The target was the DNA repair protein RadC from Clostridium, possibly a single domain of it, with the sequence: MKDEQIKINIVSVKLVKEEKSLYCKITKPLDVVKVIKQLIGDKDREYLLVICLNVRNEINNISTVSIGSLNSSIVHPREVFKTAILSNSCSIILTHNHPGSSINPSNEDKNVTERIKEGGRILEIELLDHIIIGFDNPNYYSFKEHGII

The starting design was a minibinder of 64 residues: DDLVLEILEFLLEIFKEVKDSDLMWYYFRKLKKFFSKEEKERFEGAKDPDQLIEFFESFVKKKR

Modelled complex:
């Protein structure tokens, strides 16, 4: 475990290096929004990120799962869960941006979320939330706050 | 069922790449709800990473 954990941590630090905060504790959706706005808030394409959390809800790593419009045929559970498994994470949060300002989830956003939620149930790596941000929009959409998950 | 098998196959691939017994035991414990009593006993009897991988590979093959 030590050797694999060391390798994973090095890769994860590259993705979150501006934070130095492998100790970023997540207690509410706004905590996630602050982090991901700096990473993908201004992107001109859709980015899907997975945030992997330890048992204390601190960020272990953030990984890009896909770039481009979300589609359940291209978002695979293996790409979402691989870094969580390798980093011994117990939960994840999905995040993505809409290059426009809308934060409303599409049907594909919902389908991807449901498939990943089920994968998390099987692996016992809980999908805590899926959070959508929009370009130049102070608001966010949380699947959990809307009772979808 | 399709998603379960997909997850098990990708997990097997990770175990083969990493060959970390602590990682394997951690996930085998989480997955024991999918094991029969006999399979749980075989799993607990494995002594090294290659035996754990061999057992898990045979288990995944049965699910196909």
């Amino acid at each position: 475990m030590k050797d694999e954990q060391i390798k994973i941590n090095i890769v994860s630090v590259k993705l979150v290096k501006e934070e130095k905060s492998l100790y970023c504790k997540i207690t509410k959706p706004l905590d996630v929004v602050k982090v991901i706005k700096q990473l993908i808030g201004d992107k001109d394409r859709e980015y899907l990120l997975v945030i992997c959390l330890n048992v204390r809800n601190e960020i272990n790593n953030i990984s890009t799962v896909s770039i481009g419009s979300l589609n359940s045929s291209i978002v695979h559970p293996r790409e979402v869960f691989k870094t969580a498994i390798l980093s011994n994470s117990c939960s994840i949060i999905l995040t993505h941006n809409h290059p426009g300002s809308s934060i409303n989830p599409s049907n594909e956003d919902k389908n991807v979320t449901e498939r990943i939620k089920e994968g998390g149930r099987i692996l016992e790596i809980e999908l805590l939330d899926h959070i959508i941000i929009g370009f130049d929009n102070p608001n966010y959409y949380s699947f959990k706050e809307h009772g979808i998950i | 069922d399709d998603l379960v098998l997909e997850i098990l196959e990708f997990l097997l691939e990770i175990f083969k790449e990493v060959k970390d017994s602590d990682l394997m035991w951690y996930y085998f414990r989480k997955l024991k709800k999918f094991f029969s009593k006999e399979e749980k006993e075989r799993f607990e009897g494995a002594k090294d990473p290659d035996q754990l991988i061999e057992f898990f590979e045979s288990f995944v093959k049965k699910k196909r």

The site comprised the target's helical residues P77, R78, F81, K82, I85, L86, R115, E118, G119, I122 and L123, together with N88, E124 and I125 in loops. At the outset, the binder's first helix laid L3, V4, I7, F10, L11 and I14 across this surface, while its E6, E13 and E17 formed salt bridges with the target's R115, R78 and K82, respectively. From the second helix, Y27 and F34 rested against hydrophobic target residues, and K30 hydrogen-bonded to the backbone of the target's E124. All structures and binding effects described here were predicted by computation, and none was measured experimentally.

## Variant 1: position 10

Mutating F to N at position 10 of the binder weakened the modelled interaction. The phenylalanine had lain against the target's R78, F81, K82 and I85, whereas asparagine reached only R78. A short polar amide was probably a poor cover for this largely nonpolar patch, and new contacts from the binder's I14 and V18 to the target's L86 did not compensate. The starting sequence remained the working design.

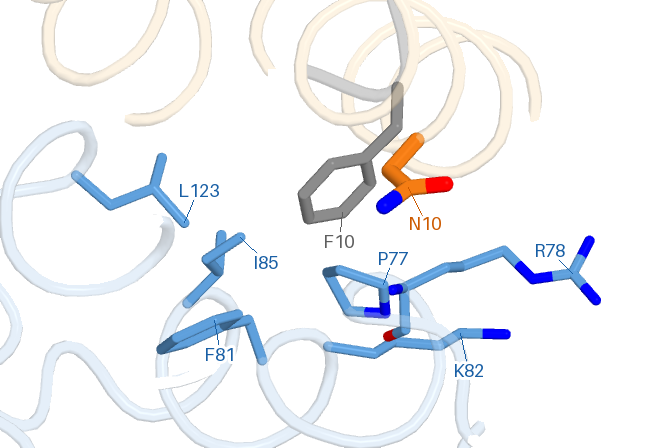
F to N at binder position 10 near the target's R78, F81, K82 and I85, with the old side chain in gray, the new one in orange and target residues in blue. The close-ups each come from a single predicted structure, whose polar contacts are dashed; only those that persist from model to model count as bonds in the text.

## Variant 2: position 20

With D changed to N at position 20, predicted affinity stayed about level. Neither side chain engaged the target consistently from this binder loop, which may explain why removing the charge mattered little. The mutation was not retained.

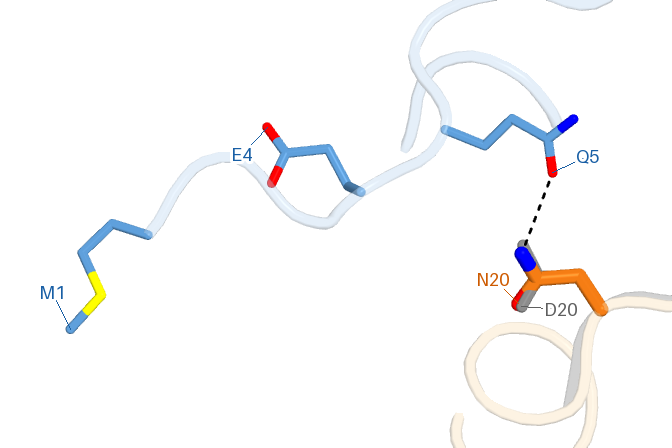
D to N at position 20, shown with the target's M1, E4 and Q5.

## Variant 3: position 11

The variant carrying L to H at position 11 was predicted to bind far worse and was discarded. Leucine in the first helix had made a hydrophobic contact with the target's L123. With histidine, the binder could not be placed reliably on the target, so no new contacts could be assigned. A polar ring may have been hard to accommodate against this nonpolar surface.

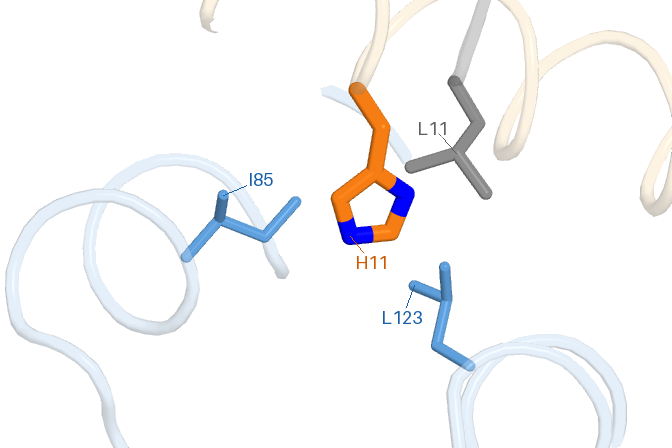
L to H at position 11, beside the target's I85 and L123.

## Variant 4: positions 1 and 10

Together, D to S at position 1 and F to L at position 10 raised the predicted affinity. Position 1 had no lasting target contact in either form. Leucine preserved the phenylalanine's contacts with the target's R78, F81, K82 and I85, so an aromatic ring appeared unnecessary there. The binder's E13 gained a salt bridge to K82, while its E6 left the target's P77. The benefit could not be assigned to either mutation alone, and both entered the working design.

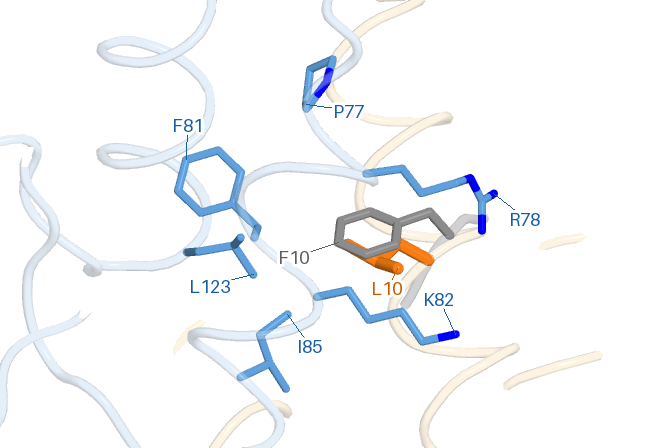
F to L at position 10, among the target's R78, F81, K82 and I85.

## Variant 5: position 23

Replacing L with E at position 23 was computed to be unfavorable. From the second helix, leucine had grazed the target's I85 and N88, and glutamate kept only the faint contact with N88. The binder's L10 and L11 also lost their contacts with the target's I85 and L123, respectively, and the salt bridge from E17 to the target's K82 disappeared. A charge at the hydrophobic rim may have disturbed the neighboring packing. Leucine was kept.

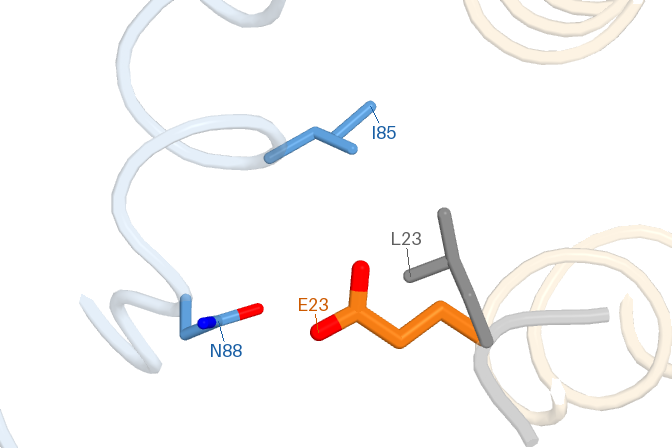
L to E at position 23, next to the target's I85 and N88.

## Variant 6: positions 23 and 34

The modelled interaction grew weaker with L to V at position 23 and F to V at position 34. The original side chains had brushed the target, L23 at I85 and N88 and F34 at I122, and neither valine maintained a contact. The binder's L31 now met I122, but its L10 lost I85. Even marginal hydrophobic cover may therefore have been useful, although the two mutations were not separated. Neither was adopted.

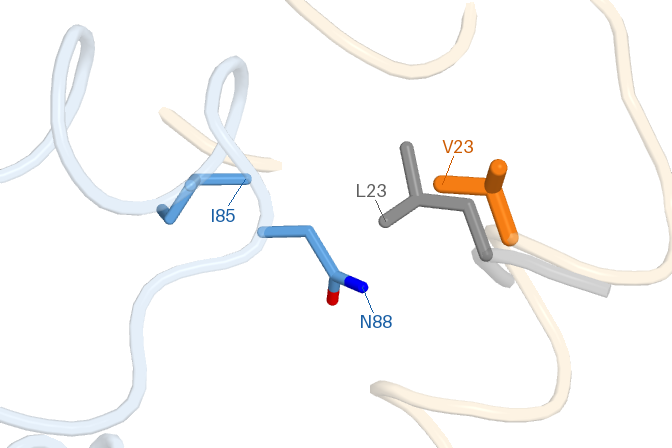
L to V at position 23, with the target's I85 and N88.

## Variant 7: positions 3 and 11

Combining L to M at position 3 with L to I at position 11 left predicted binding essentially unchanged. Methionine added the target's R115 and G119 to the leucine's contacts with P77, E118 and I122, and isoleucine reached I85 as well as L123. Meanwhile, the binder's L10 lost F81 and K82, and E17 lost its salt bridge. Gains and losses plausibly cancelled, and the working design stood.

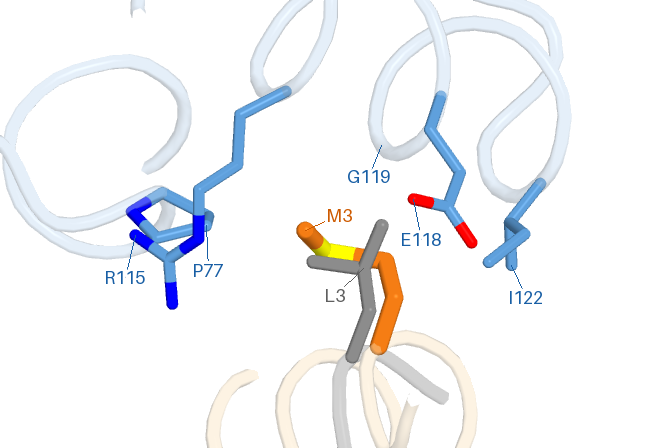
L to M at position 3, against the target's P77, R115, E118, G119 and I122.

## Variant 8: position 26

Substitution of Y to K at position 26 strengthened the modelled interaction. Tyrosine had made no persistent contact from the second helix, whereas lysine formed a hydrogen bond with the target's N88. Its long, flexible side chain ends in a hydrogen-bond donor, which seemed well suited to this polar loop residue at the edge of the site. The mutation was carried forward.

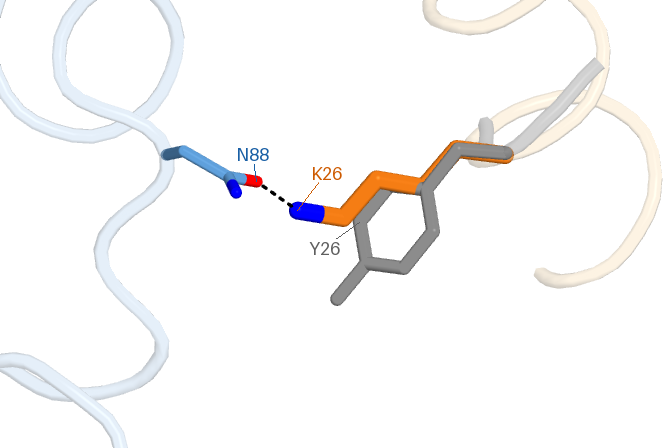
Y to K at position 26, near the target's N88.

## Variant 9: positions 7 and 31

Predicted affinity fell when I to F at position 7 was paired with L to F at position 31. F7 extended the isoleucine's contacts with the target's I122 and L123 to P77, F81 and G119, and F31 lay against I122 and L123 where leucine had only skimmed I122. However, the binder's E6 lost its salt bridge to R115, L10 lost F81, and L11 lost L123. The added bulk may have displaced neighbors that already fitted well, and the pair was rejected.

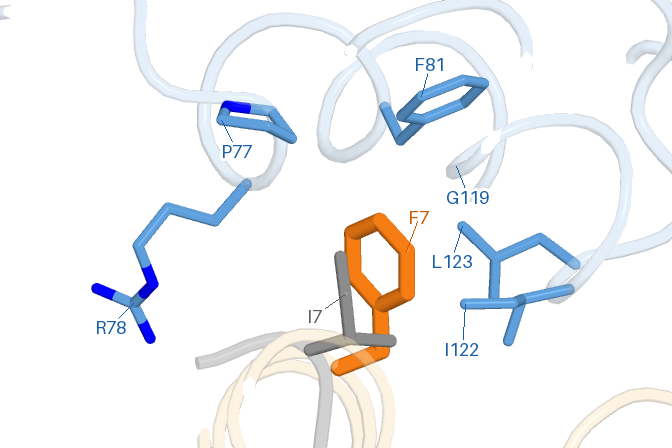
I to F at position 7, with the old binder laid onto the new pose, near the target's P77, F81, G119, I122 and L123.

## Variant 10: position 4

A change of V to P at position 4 was expected to hurt binding. Proline sat more firmly against the target's I122 than valine had, so the contacts did not explain the result. Because proline lacks a backbone amide hydrogen and restricts backbone geometry, it may have strained the start of the first helix. Valine stayed in place.

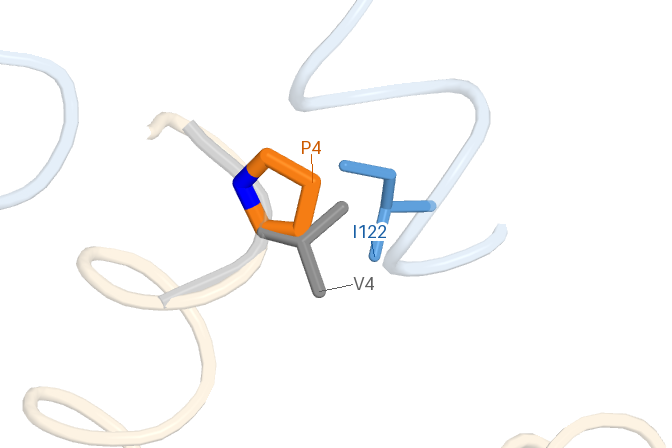
V to P at position 4, beside the target's I122.

## Variant 11: positions 10 and 13

The combination of L to I at position 10 and E to A at position 13 made the modelled interaction much weaker. Isoleucine contacted the target's P77 and R78 but gave up F81, K82 and I85, perhaps because branching next to the backbone altered its reach. Alanine could not form the glutamate's salt bridges with R78 and K82. Hydrophobic cover and charge pairing were thus lost together, leaving their shares uncertain. Neither mutation was kept.

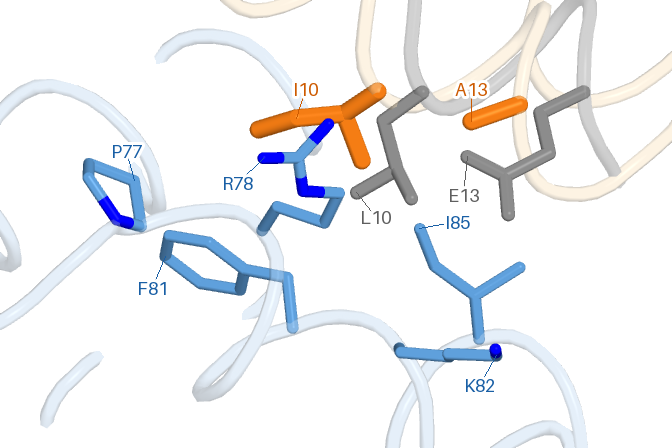
L to I at position 10 and E to A at position 13, with the target's P77, R78, F81, K82 and I85.

## Variant 12: positions 10 and 17

With L to V at position 10 and E to Q at position 17, the binder was predicted to bind worse. Of the leucine's partners on the target, valine kept only R78, as asparagine had earlier. Neutral glutamine replaced the salt bridge to K82 with a glancing contact. Either loss could have contributed, and the working design was left as it was.

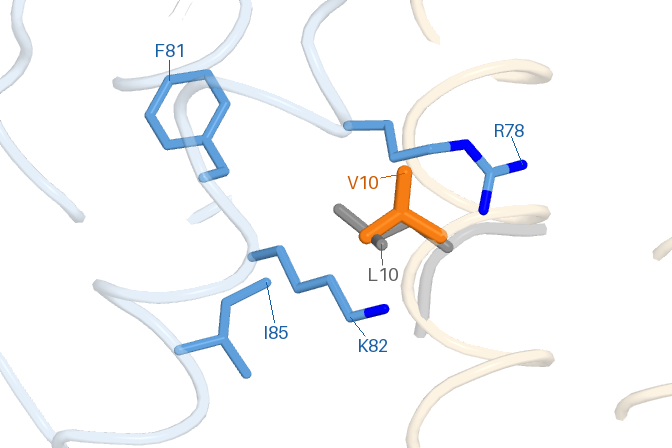
L to V at position 10, facing the target's R78, F81, K82 and I85.

## Variant 13: position 64

Exchanging R for Q at position 64 had no appreciable effect on predicted affinity. This was consistent with its location at the binder's C terminus, where neither residue engaged the target. The mutation was not taken up.

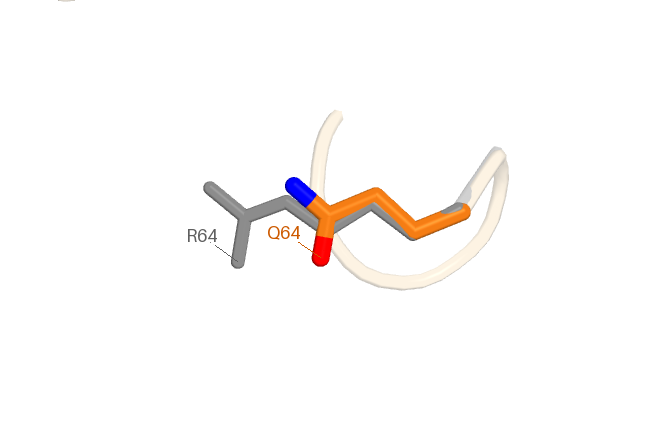
R to Q at position 64, with the old binder laid onto the new pose and no target residue close enough to draw.

## Variant 14: position 15

Mutation of F to Y at position 15 lowered the predicted affinity. Neither ring had a stable target contact, so any effect was presumably indirect, perhaps through the hydroxyl disturbing the binder's own packing. The binder's L11 lost the target's L123, while its E9 and K30 gained salt bridges to R78 and E124. These mixed changes offered no clear explanation. Phenylalanine was retained.

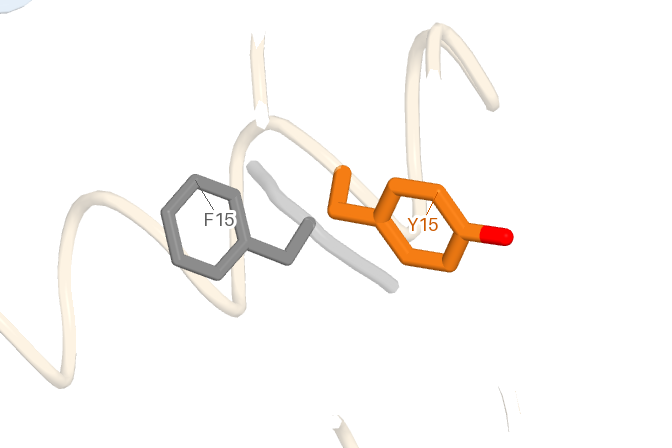
F to Y at position 15, with the old binder laid onto the new pose and no target residue within drawing range.

## Variant 15: positions 30 and 49

The variant with K to R at position 30 and P to V at position 49 was predicted to bind better. Lysine had rested against the target's E124. Arginine kept that contact and added a salt bridge to E124 and a hydrogen bond to the backbone of L123, as its guanidinium group can donate in several directions. The binder's I7 also gained the target's G119. Position 49, in the fourth helix, made no regular contact, although replacing a helical proline might have steadied the fold. Neither mutation was tested alone, and both joined the working design.

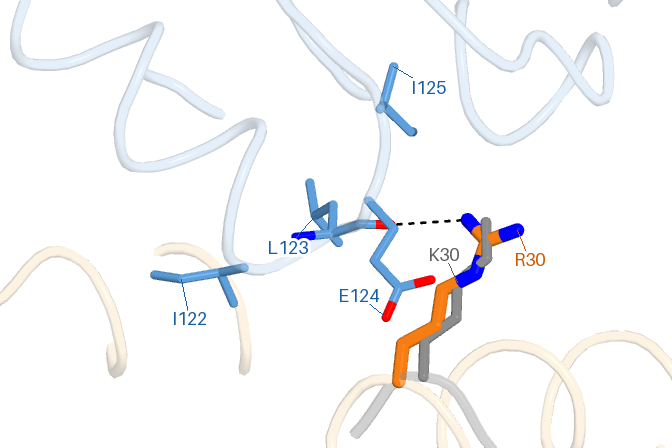
K to R at position 30, alongside the target's I122, L123, E124 and I125.

## Variant 16: position 4

Changing V to L at position 4 was computed to be roughly neutral. Leucine made fuller contact with the target's I122 than valine did. As with proline, closer contact brought no predicted gain, suggesting that this position contributed little through packing. The working design kept valine.

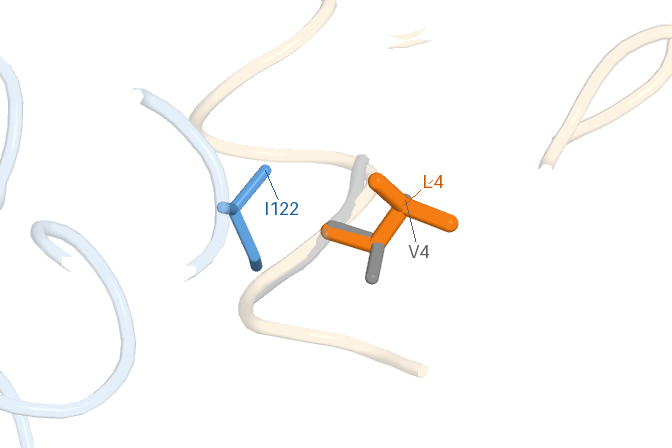
V to L at position 4, next to the target's I122.

## Variant 17: positions 14 and 17

Predicted affinity dropped sharply with I to V at position 14 and E to D at position 17. Isoleucine had lain against the target's K82 and I85, whereas valine met L86 instead. Aspartate lost the light contact that glutamate had with K82 in the working design. The binder's I7 and L10 also lost the target's G119 and F81, respectively. Shortening both side chains may have unseated the first helix, and the pair was discarded.

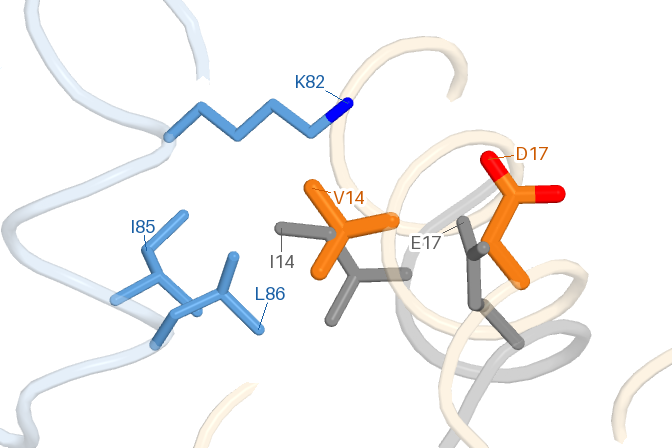
I to V at position 14 and E to D at position 17, with the target's K82, I85 and L86.

## Variant 18: positions 22 and 54

Introducing D to R at position 22 and E to A at position 54 left the modelled interaction about as strong as before. These positions, in the second and fourth helices, had no sustained target contact before or after, and the shift toward positive charge brought no evident benefit. Neither mutation was adopted.

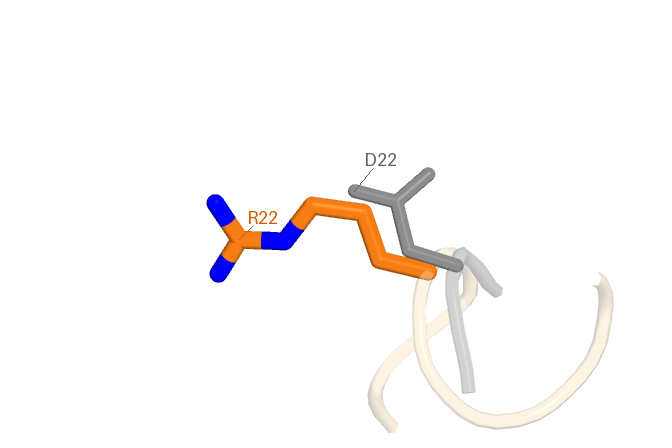
D to R at position 22, with no target residue near enough to be shown.

## The final design

The best design overall was variant 15, with the sequence: SDLVLEILELLLEIFKEVKDSDLMWKYFRRLKKFFSKEEKERFEGAKDVDQLIEFFESFVKKKR

It carried D to S at position 1, F to L at position 10, Y to K at position 26, K to R at position 30 and P to V at position 49. It was predicted to bind far better than the starting design, with a confidently modelled interface in which S1 also hydrogen-bonded to the target's R115.

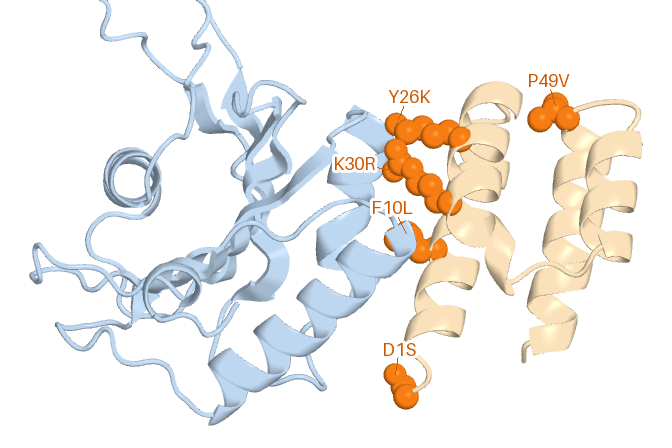
The final complex, with the target in pale blue, the binder in pale orange and side chains that differ from the start as orange spheres.

The predictions favored a hydrophobic center, with the binder's L3, I7, L10, L11, I14 and Y27 covering the target's P77, F81, I85, I122 and L123. Position 10 was best served by a nonpolar side chain able to span R78 to K82, as leucine did, and position 11 by an aliphatic residue. Around this center, the models favored long charged side chains: glutamates at positions 6 and 13 for the target's R115, R78 and K82, lysine at position 26 for N88, and arginine at position 30 for E124 and the L123 backbone.

Changes predicted to hurt included polar or charged residues at positions 10, 11 and 23, proline at position 4 and tyrosine at position 15. Also disfavored, though tested only in pairs, were phenylalanines at positions 7 and 31, β-branched residues at position 10, shorter side chains at positions 13, 14, 17, 23 and 34, and glutamine at position 17. Overall, the predictions favored preserving the fit of the first helix and adding polar partners at its margins over simply enlarging the contact surface.